The target is a DUF4806 domain-containing protein from Aphidinae: MVNDIQNRTSTQVDDSWAHEVDYFVSSWPISDQDGLNDMENKIKSDFNFRKQVVSELARIGGKSLPNMIYKILKKVFDDSILLEFTYYGLRNKDNFSLLAINKVIIEAVLKSKFKNHSNDEIITAISKWLTGAKGRISKK

The starting design is a 67-residue minibinder: LKGLTEKELREKAKAFYIIAKFEYKDDGLDDEDIKEAVKEVAERTGLTKKQEKILLEVFLEKRKAEQ

In silico complex, binder last:
């Protein structure tokens, strides 16, 4: 009993930011509500984790603003979870704009070479990817 | 969004209209859909009632122009 406690506190001291970011990135794309909830809760509760995810996504870059956004969304989300969302959640869909990861994505794009683009351009590209999920699934 | 001039809001409303069309897809936007979409967008983005009326005007103009 005592050895278990000390093992967990003394032998498993890790850099929680590096380990936790690697864990979530390796589990992407998110394909179910549990994975989404875990990511959302971690982003909301851990500022350093959130900051690291912003940095990871900003490094993705792309050939154009929409291209970068689509690469990010494809990396983070499986299309199956995106079927439940639209950007503003109109017509009883889930509201992507309220997700913490949405704000992280926008921040990442604005820290990239596309920093001179408007929020409306970013949001429009996100919305287009979300509403395209059904077509992408049915054509694959 | 509360600090936008009417001109700035009308330009942003065009972006909102494009997004609403994506969210309604091929179902189209009849008059009831437009009224509901405008109300929901205004609520989710924090527009005032005066701004919501401008949004409605732009949505109706955009749809009519696409006919």

The site combines a target loop, including T86, Y88, G89, L90 and R91, with a helical face running from D120 to G132. Binder helix 1 spans both, while helix 2 meets the loop. All structures and binding outcomes here are computed, not measured. Each mutant is built on the best design so far, the incumbent, and compared with it. Substitutions are always in the binder.

## Mutant 1: position 41

Carrying V to L at position 41, the binder is predicted to attach much more firmly. On helix 2, valine touches only target L90, whereas leucine reaches Y88 as well. The extra carbon probably lets it fill the space beside these hydrophobic loop residues. L41 is carried forward.

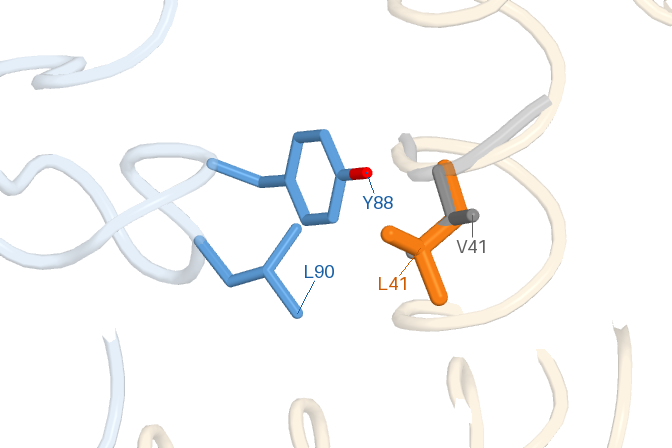
V to L at position 41, with the old side chain gray, the new one orange, and target Y88 and L90 blue. Each close-up shows one of several predicted models, with close polar atoms joined by dashes; the text follows the consensus of the predictions, so the two can differ.

## Mutant 2: position 23

The predicted outcome of E to F at position 23 is a large loss of binding. This helix 1 glutamate hydrogen-bonds to target T86 and the backbone of Y87, Y88 and L90. Phenylalanine cannot make those bonds, and the binder adopts a different pose, with the ring against target F24, W28, E56, L57, I60 and K75. That suggests the polar contacts help hold the original placement.

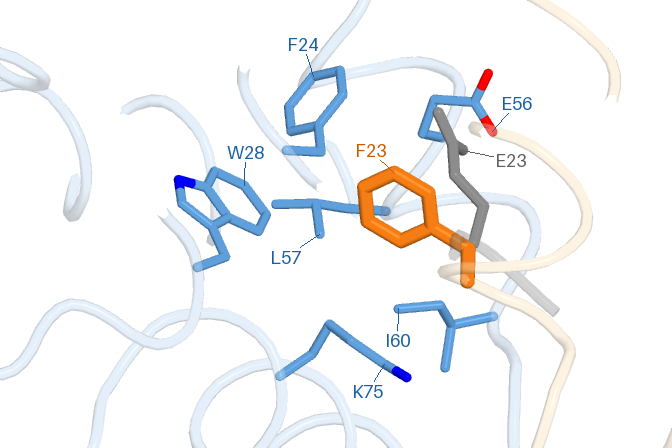
E to F at position 23, with the old binder overlaid on the new pose near target F24, W28, E56, L57, I60 and K75.

## Mutant 3: positions 23 and 24

For E to K at position 23 with Y to R at position 24, the computed call is strongly unfavorable. The incumbent bonds to the loop through E23 and rests Y24 against target L90 and R91, but the mutant cannot be placed reliably. Added positive charge near target R91 is a plausible cause, though the substitutions cannot be judged separately.

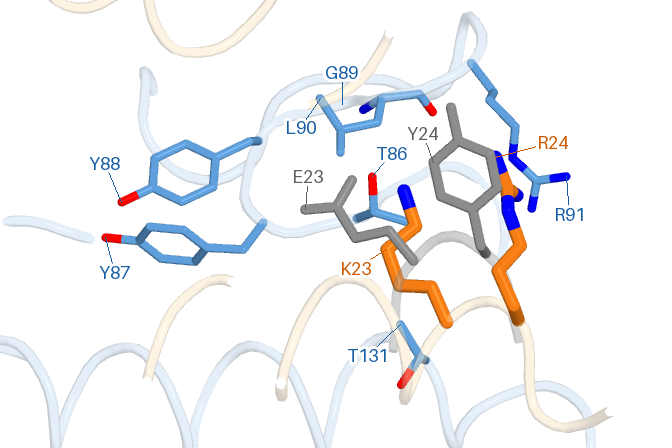
E to K at position 23 and Y to R at position 24, overlaid on the earlier pose beside target T86 through R91.

## Mutant 4: position 12

As for K to G at position 12, the binder ends up with much worse predicted binding. Lysine lies against target D120 and forms a salt bridge with it, while glycine hardly reaches it. Binder I19 also loses target I123. The missing charge pair is the likely cost, and glycine may loosen helix 1 too.

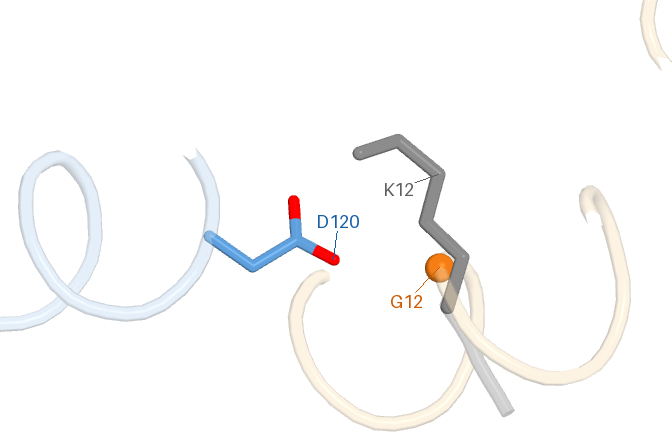
K to G at position 12, beside target D120.

## Mutant 5: position 24

Against the incumbent, the modelled binding outcome for Y to F at position 24 is a loss. Both rings sit against target L90 and R91, so the contacts do not explain it. The tyrosine hydroxyl, the only chemical difference, apparently contributes something.

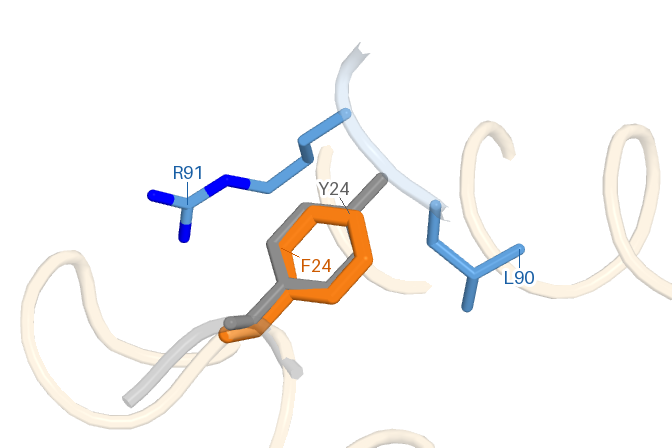
Y to F at position 24, beside target L90 and R91.

## Mutant 6: position 49

Per the model, binding after K to E at position 49 moves neither up nor down. Neither residue makes lasting contact with the target from this spot on helix 3, which probably explains why a charge reversal is tolerated. The incumbent keeps K49.

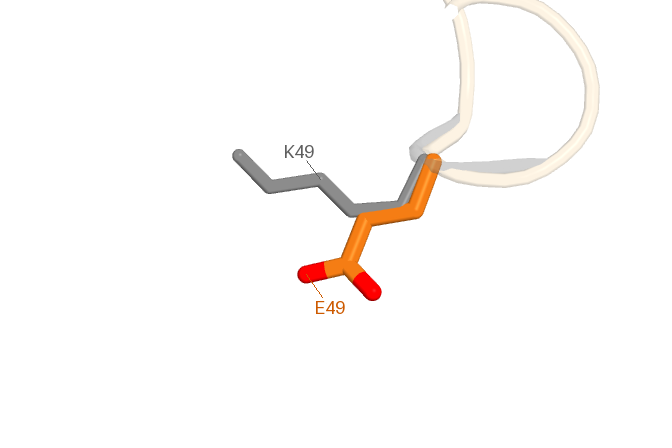
K to E at position 49, with no target residue close enough to show.

## Mutant 7: positions 19 and 37

With I to S at position 19 and A to L at position 37, the binder is expected to attach far less firmly. Binder I19 bridges the site, touching target Y88 in the loop and I123, T124 and S127 on the helix. Binder A37 only grazes target L90. The mutant has no dependable pose. Serine may leave a polar gap, or leucine may crowd the loop, but the pair does not tell us which matters.

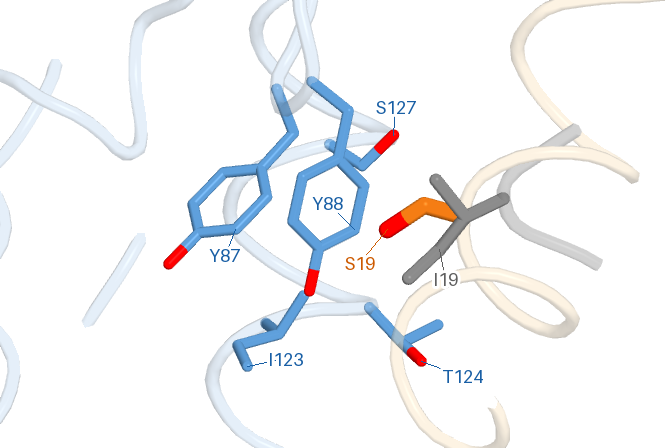
I to S at position 19, among target Y87, Y88, I123, T124 and S127.

## Mutant 8: position 19

The computed result of I to H at position 19 is a large loss of binding. This time the bridging isoleucine is replaced alone, and the binder's placement again becomes uncertain. A flat, polar ring seems a poor substitute for a branched hydrocarbon between target Y88 and I123.

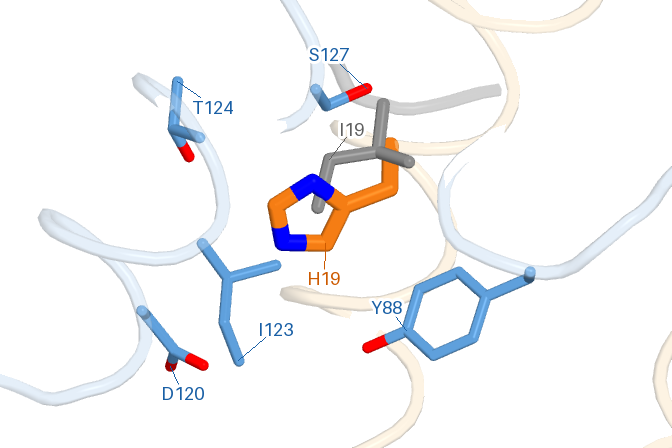
I to H at position 19, among target Y88, D120, I123, T124 and S127.

## Mutant 9: position 22

On F to M at position 22, the predicted call is neutral. Phenylalanine covers target T124, S127, K128 and T131, and methionine keeps all but T131. Meanwhile binder K25 gains a hydrogen bond to the target T131 backbone, and binder I19 loses target T124. A long, flexible hydrophobe can apparently stand in for the ring, but F22 stays.

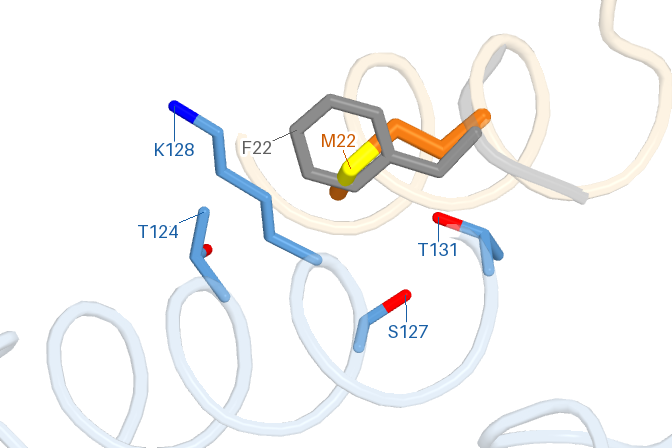
F to M at position 22, against target T124, S127, K128 and T131.

## Mutant 10: position 20

With A to V at position 20, the modelled binder ends up binding about as well as before. Either side chain merely brushes target L90. Binder Y24 and L41 both lose their contact with that leucine, at no evident net cost. A20 is retained.

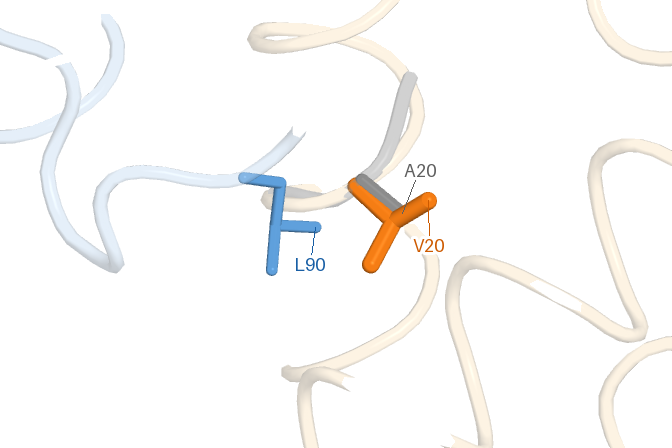
A to V at position 20, near target L90.

## Mutant 11: positions 16 and 23

Relative to the incumbent, F to I at position 16 with E to V at position 23 is a predicted loss. Isoleucine preserves the contact with target Y88. Valine touches target T86 and R91 and bonds to R91 through its own backbone, but gives up glutamate's hydrogen bonds to the loop.

Elsewhere, binder E40 and R44 gain hydrogen bonds to target N92, while binder F22 loses target S127 and T131, and binder Y24 loses target L90. The interface seems to shift to a poorer fit, and either substitution could be responsible.

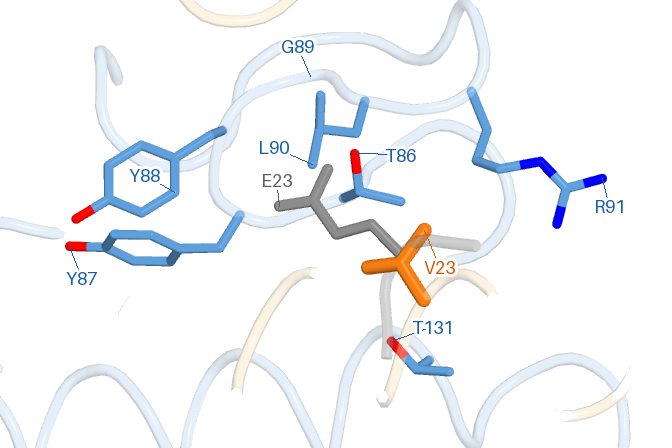
E to V at position 23, beside target T86 through R91 and T131.

## Mutant 12: position 44

Predicted binding moves upward after R to K at position 44. Both residues reach from helix 2 to hydrogen-bond with the backbone of target Y88 and G89, so the contacts leave the gain unexplained. Lysine's compact charged tip may simply fit the loop more easily. K44 joins L41 in the incumbent.

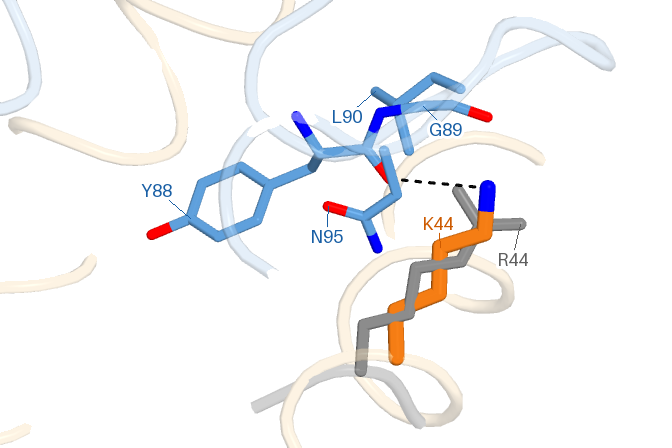
R to K at position 44, near target Y88, G89, L90 and N95.

## Mutant 13: position 22

Carrying F to K at position 22, the binder is predicted to hold on far less firmly. Lysine scarcely meets the surface that phenylalanine covers at target T124, S127, K128 and T131, and the backbone of binder E23 loses a hydrogen bond to target R91. Since methionine is tolerated here, the trouble is probably the positive charge near target K128 more than the missing ring.

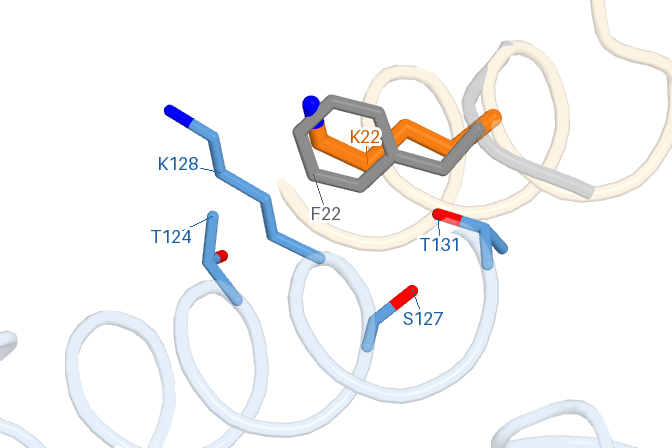
F to K at position 22, beside target T124, S127, K128 and T131.

## Mutant 14: position 41

The expected outcome of L to W at position 41 is a steep loss of binding. Leucine fits against target Y88 and L90, whereas tryptophan leaves the binder without a credible placement. Together with the valine result, this suggests a size window, with valine too short and tryptophan too bulky.

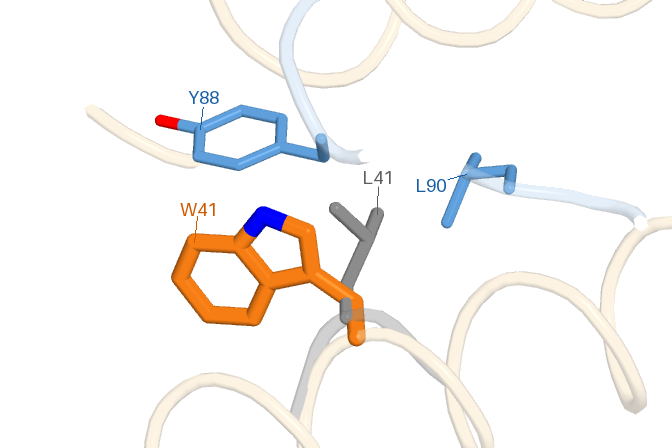
L to W at position 41, overlaid on the earlier pose beside target Y88 and L90.

## Mutant 15: position 38

The computed verdict on V to L at position 38 is strongly unfavorable. Neither residue keeps contact with the target, so the interface offers no direct explanation. One possibility is that leucine disturbs how helix 2 packs within the binder.

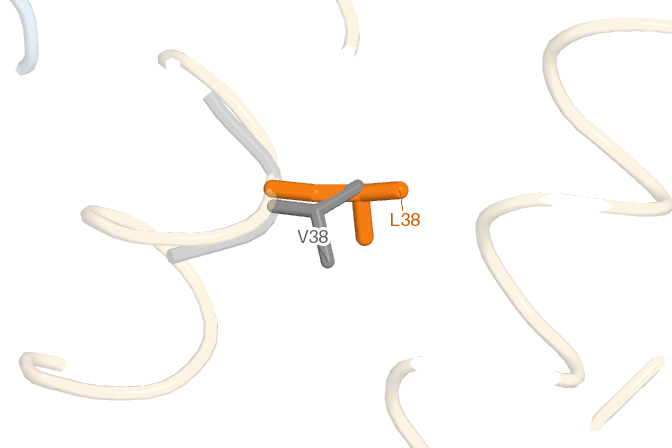
V to L at position 38, with no target residue close enough to show.

## Mutant 16: positions 23 and 33

As for E to D at position 23 with D to N at position 33, the binder ends up binding better in the prediction. Aspartate lacks glutamate's hydrogen bonds to target T86 and the loop backbone. It rests against target T86 and R91 and keeps the bond from its own backbone to R91. Binder I18 gains target T124, and binder K44 loses its bond to target Y88. Position 33, on helix 2, has no lasting target contact before or after.

So glutamate's bonding network is not indispensable. A shorter acid may sit well beside target R91, but an indirect effect of N33 cannot be excluded. Both substitutions are carried forward.

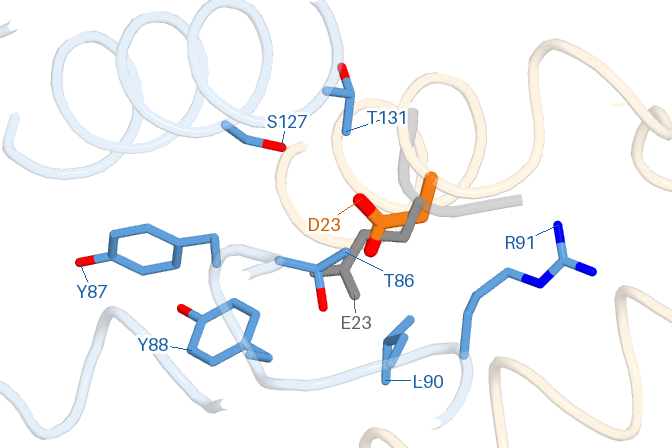
E to D at position 23, near target T86, Y87, Y88, L90 and R91.

## Mutant 17: positions 22 and 24

Compared with the incumbent, F to Y at position 22 with Y to Q at position 24 gives a large loss in modelled binding. The new tyrosine keeps the contacts with target S127, K128 and T131, and binder D23 picks up target L90. Glutamine, however, only skims target R91, where the old ring lay against it. Losing that packing is a plausible cause, although the added hydroxyl at position 22 is never tested alone.

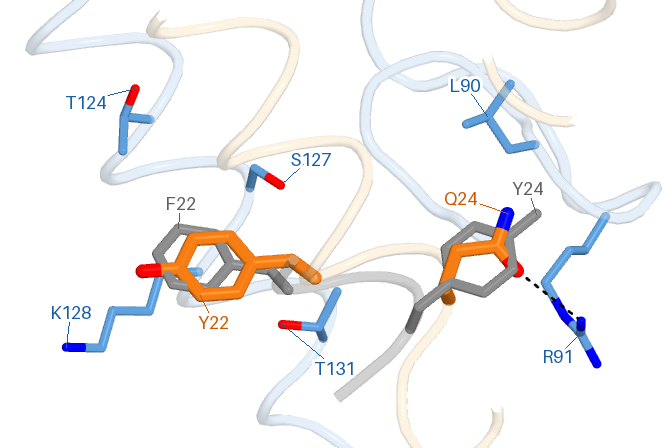
F to Y at position 22 and Y to Q at position 24, near target L90, R91, S127, K128 and T131.

## Mutant 18: positions 40 and 41

Per the model, binding moves sharply downward after E to K at position 40 with L to V at position 41. Lysine still touches target L90 but drops glutamate's hydrogen bond to the R91 backbone, and valine hardly reaches target Y88 or L90. Helix 1 contacts reshuffle, and binder K44 loses its bond to target G89. Mutant 1 already suggests that returning to valine is costly. A positive charge near target R91 may add to the damage.

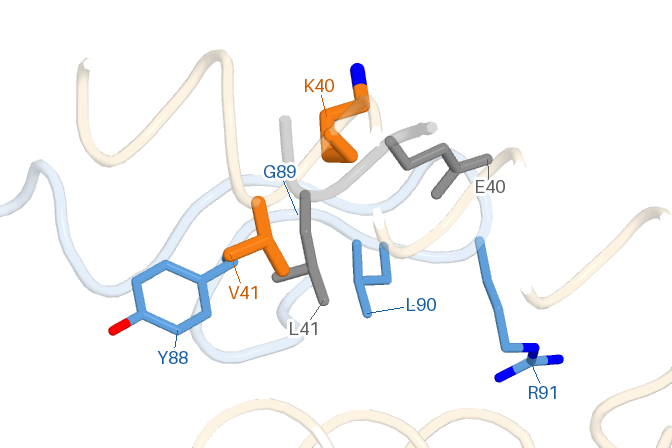
E to K at position 40 and L to V at position 41, beside target Y88 through R91.

## Mutant 19: position 16

Carrying F to Y at position 16, the binder is expected to attach about as firmly as before. Both rings lean on target Y88, and the hydroxyl appears to make little difference. The incumbent keeps F16.

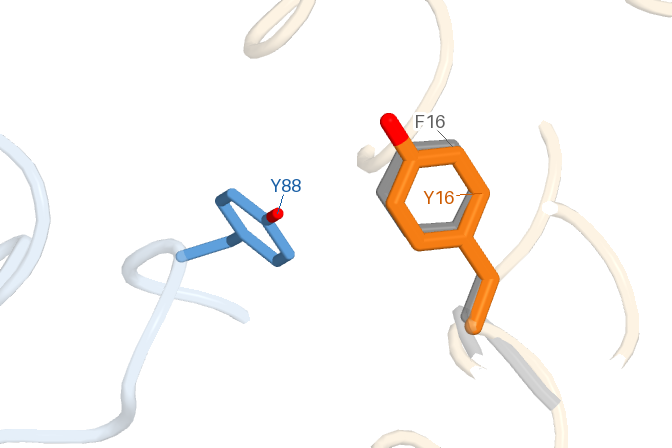
F to Y at position 16, against target Y88.

## The best design and what the target wants

The best design overall is mutant 16: LKGLTEKELREKAKAFYIIAKFDYKDDGLDDENIKEAVKELAEKTGLTKKQEKILLEVFLEKRKAEQ

It differs from the start by E to D at position 23, D to N at position 33, V to L at position 41 and R to K at position 44. Its predicted binding is far better than the start's, and its interface is modelled with confidence.

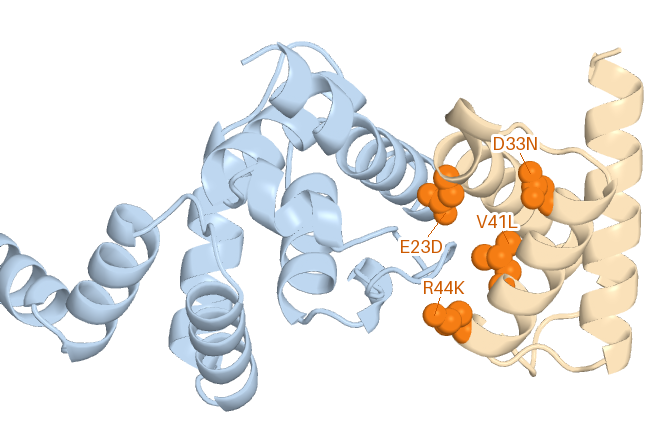
The final complex, with the target pale blue, the binder pale orange, and side chains that differ from the start as orange spheres.

Against the target helix, the predictions favor a binder with lysine at position 12 to pair with target D120, isoleucine at 19 to bridge helix and loop, and a sizeable hydrophobe, phenylalanine or methionine, at 22.

Against the loop, they favor an acid at binder position 23, with aspartate doing best when accompanied by N33, and tyrosine at 24 beside target R91. Either phenylalanine or tyrosine serves at 16. On helix 2, they favor leucine at 41 against target Y88 and L90, and lysine at 44 for the loop backbone. Keeping binder E40 is prudent, though it is never changed alone.

The predictions argue against glycine at 12, polar replacements at 19, lysine at 22, phenylalanine at 23 and tryptophan at 41. Positive charge near target R91 also looks risky, on the evidence of paired substitutions only. Even away from the interface, care is needed: position 49 tolerates a charge reversal, yet one extra carbon at 38 sharply lowers predicted binding.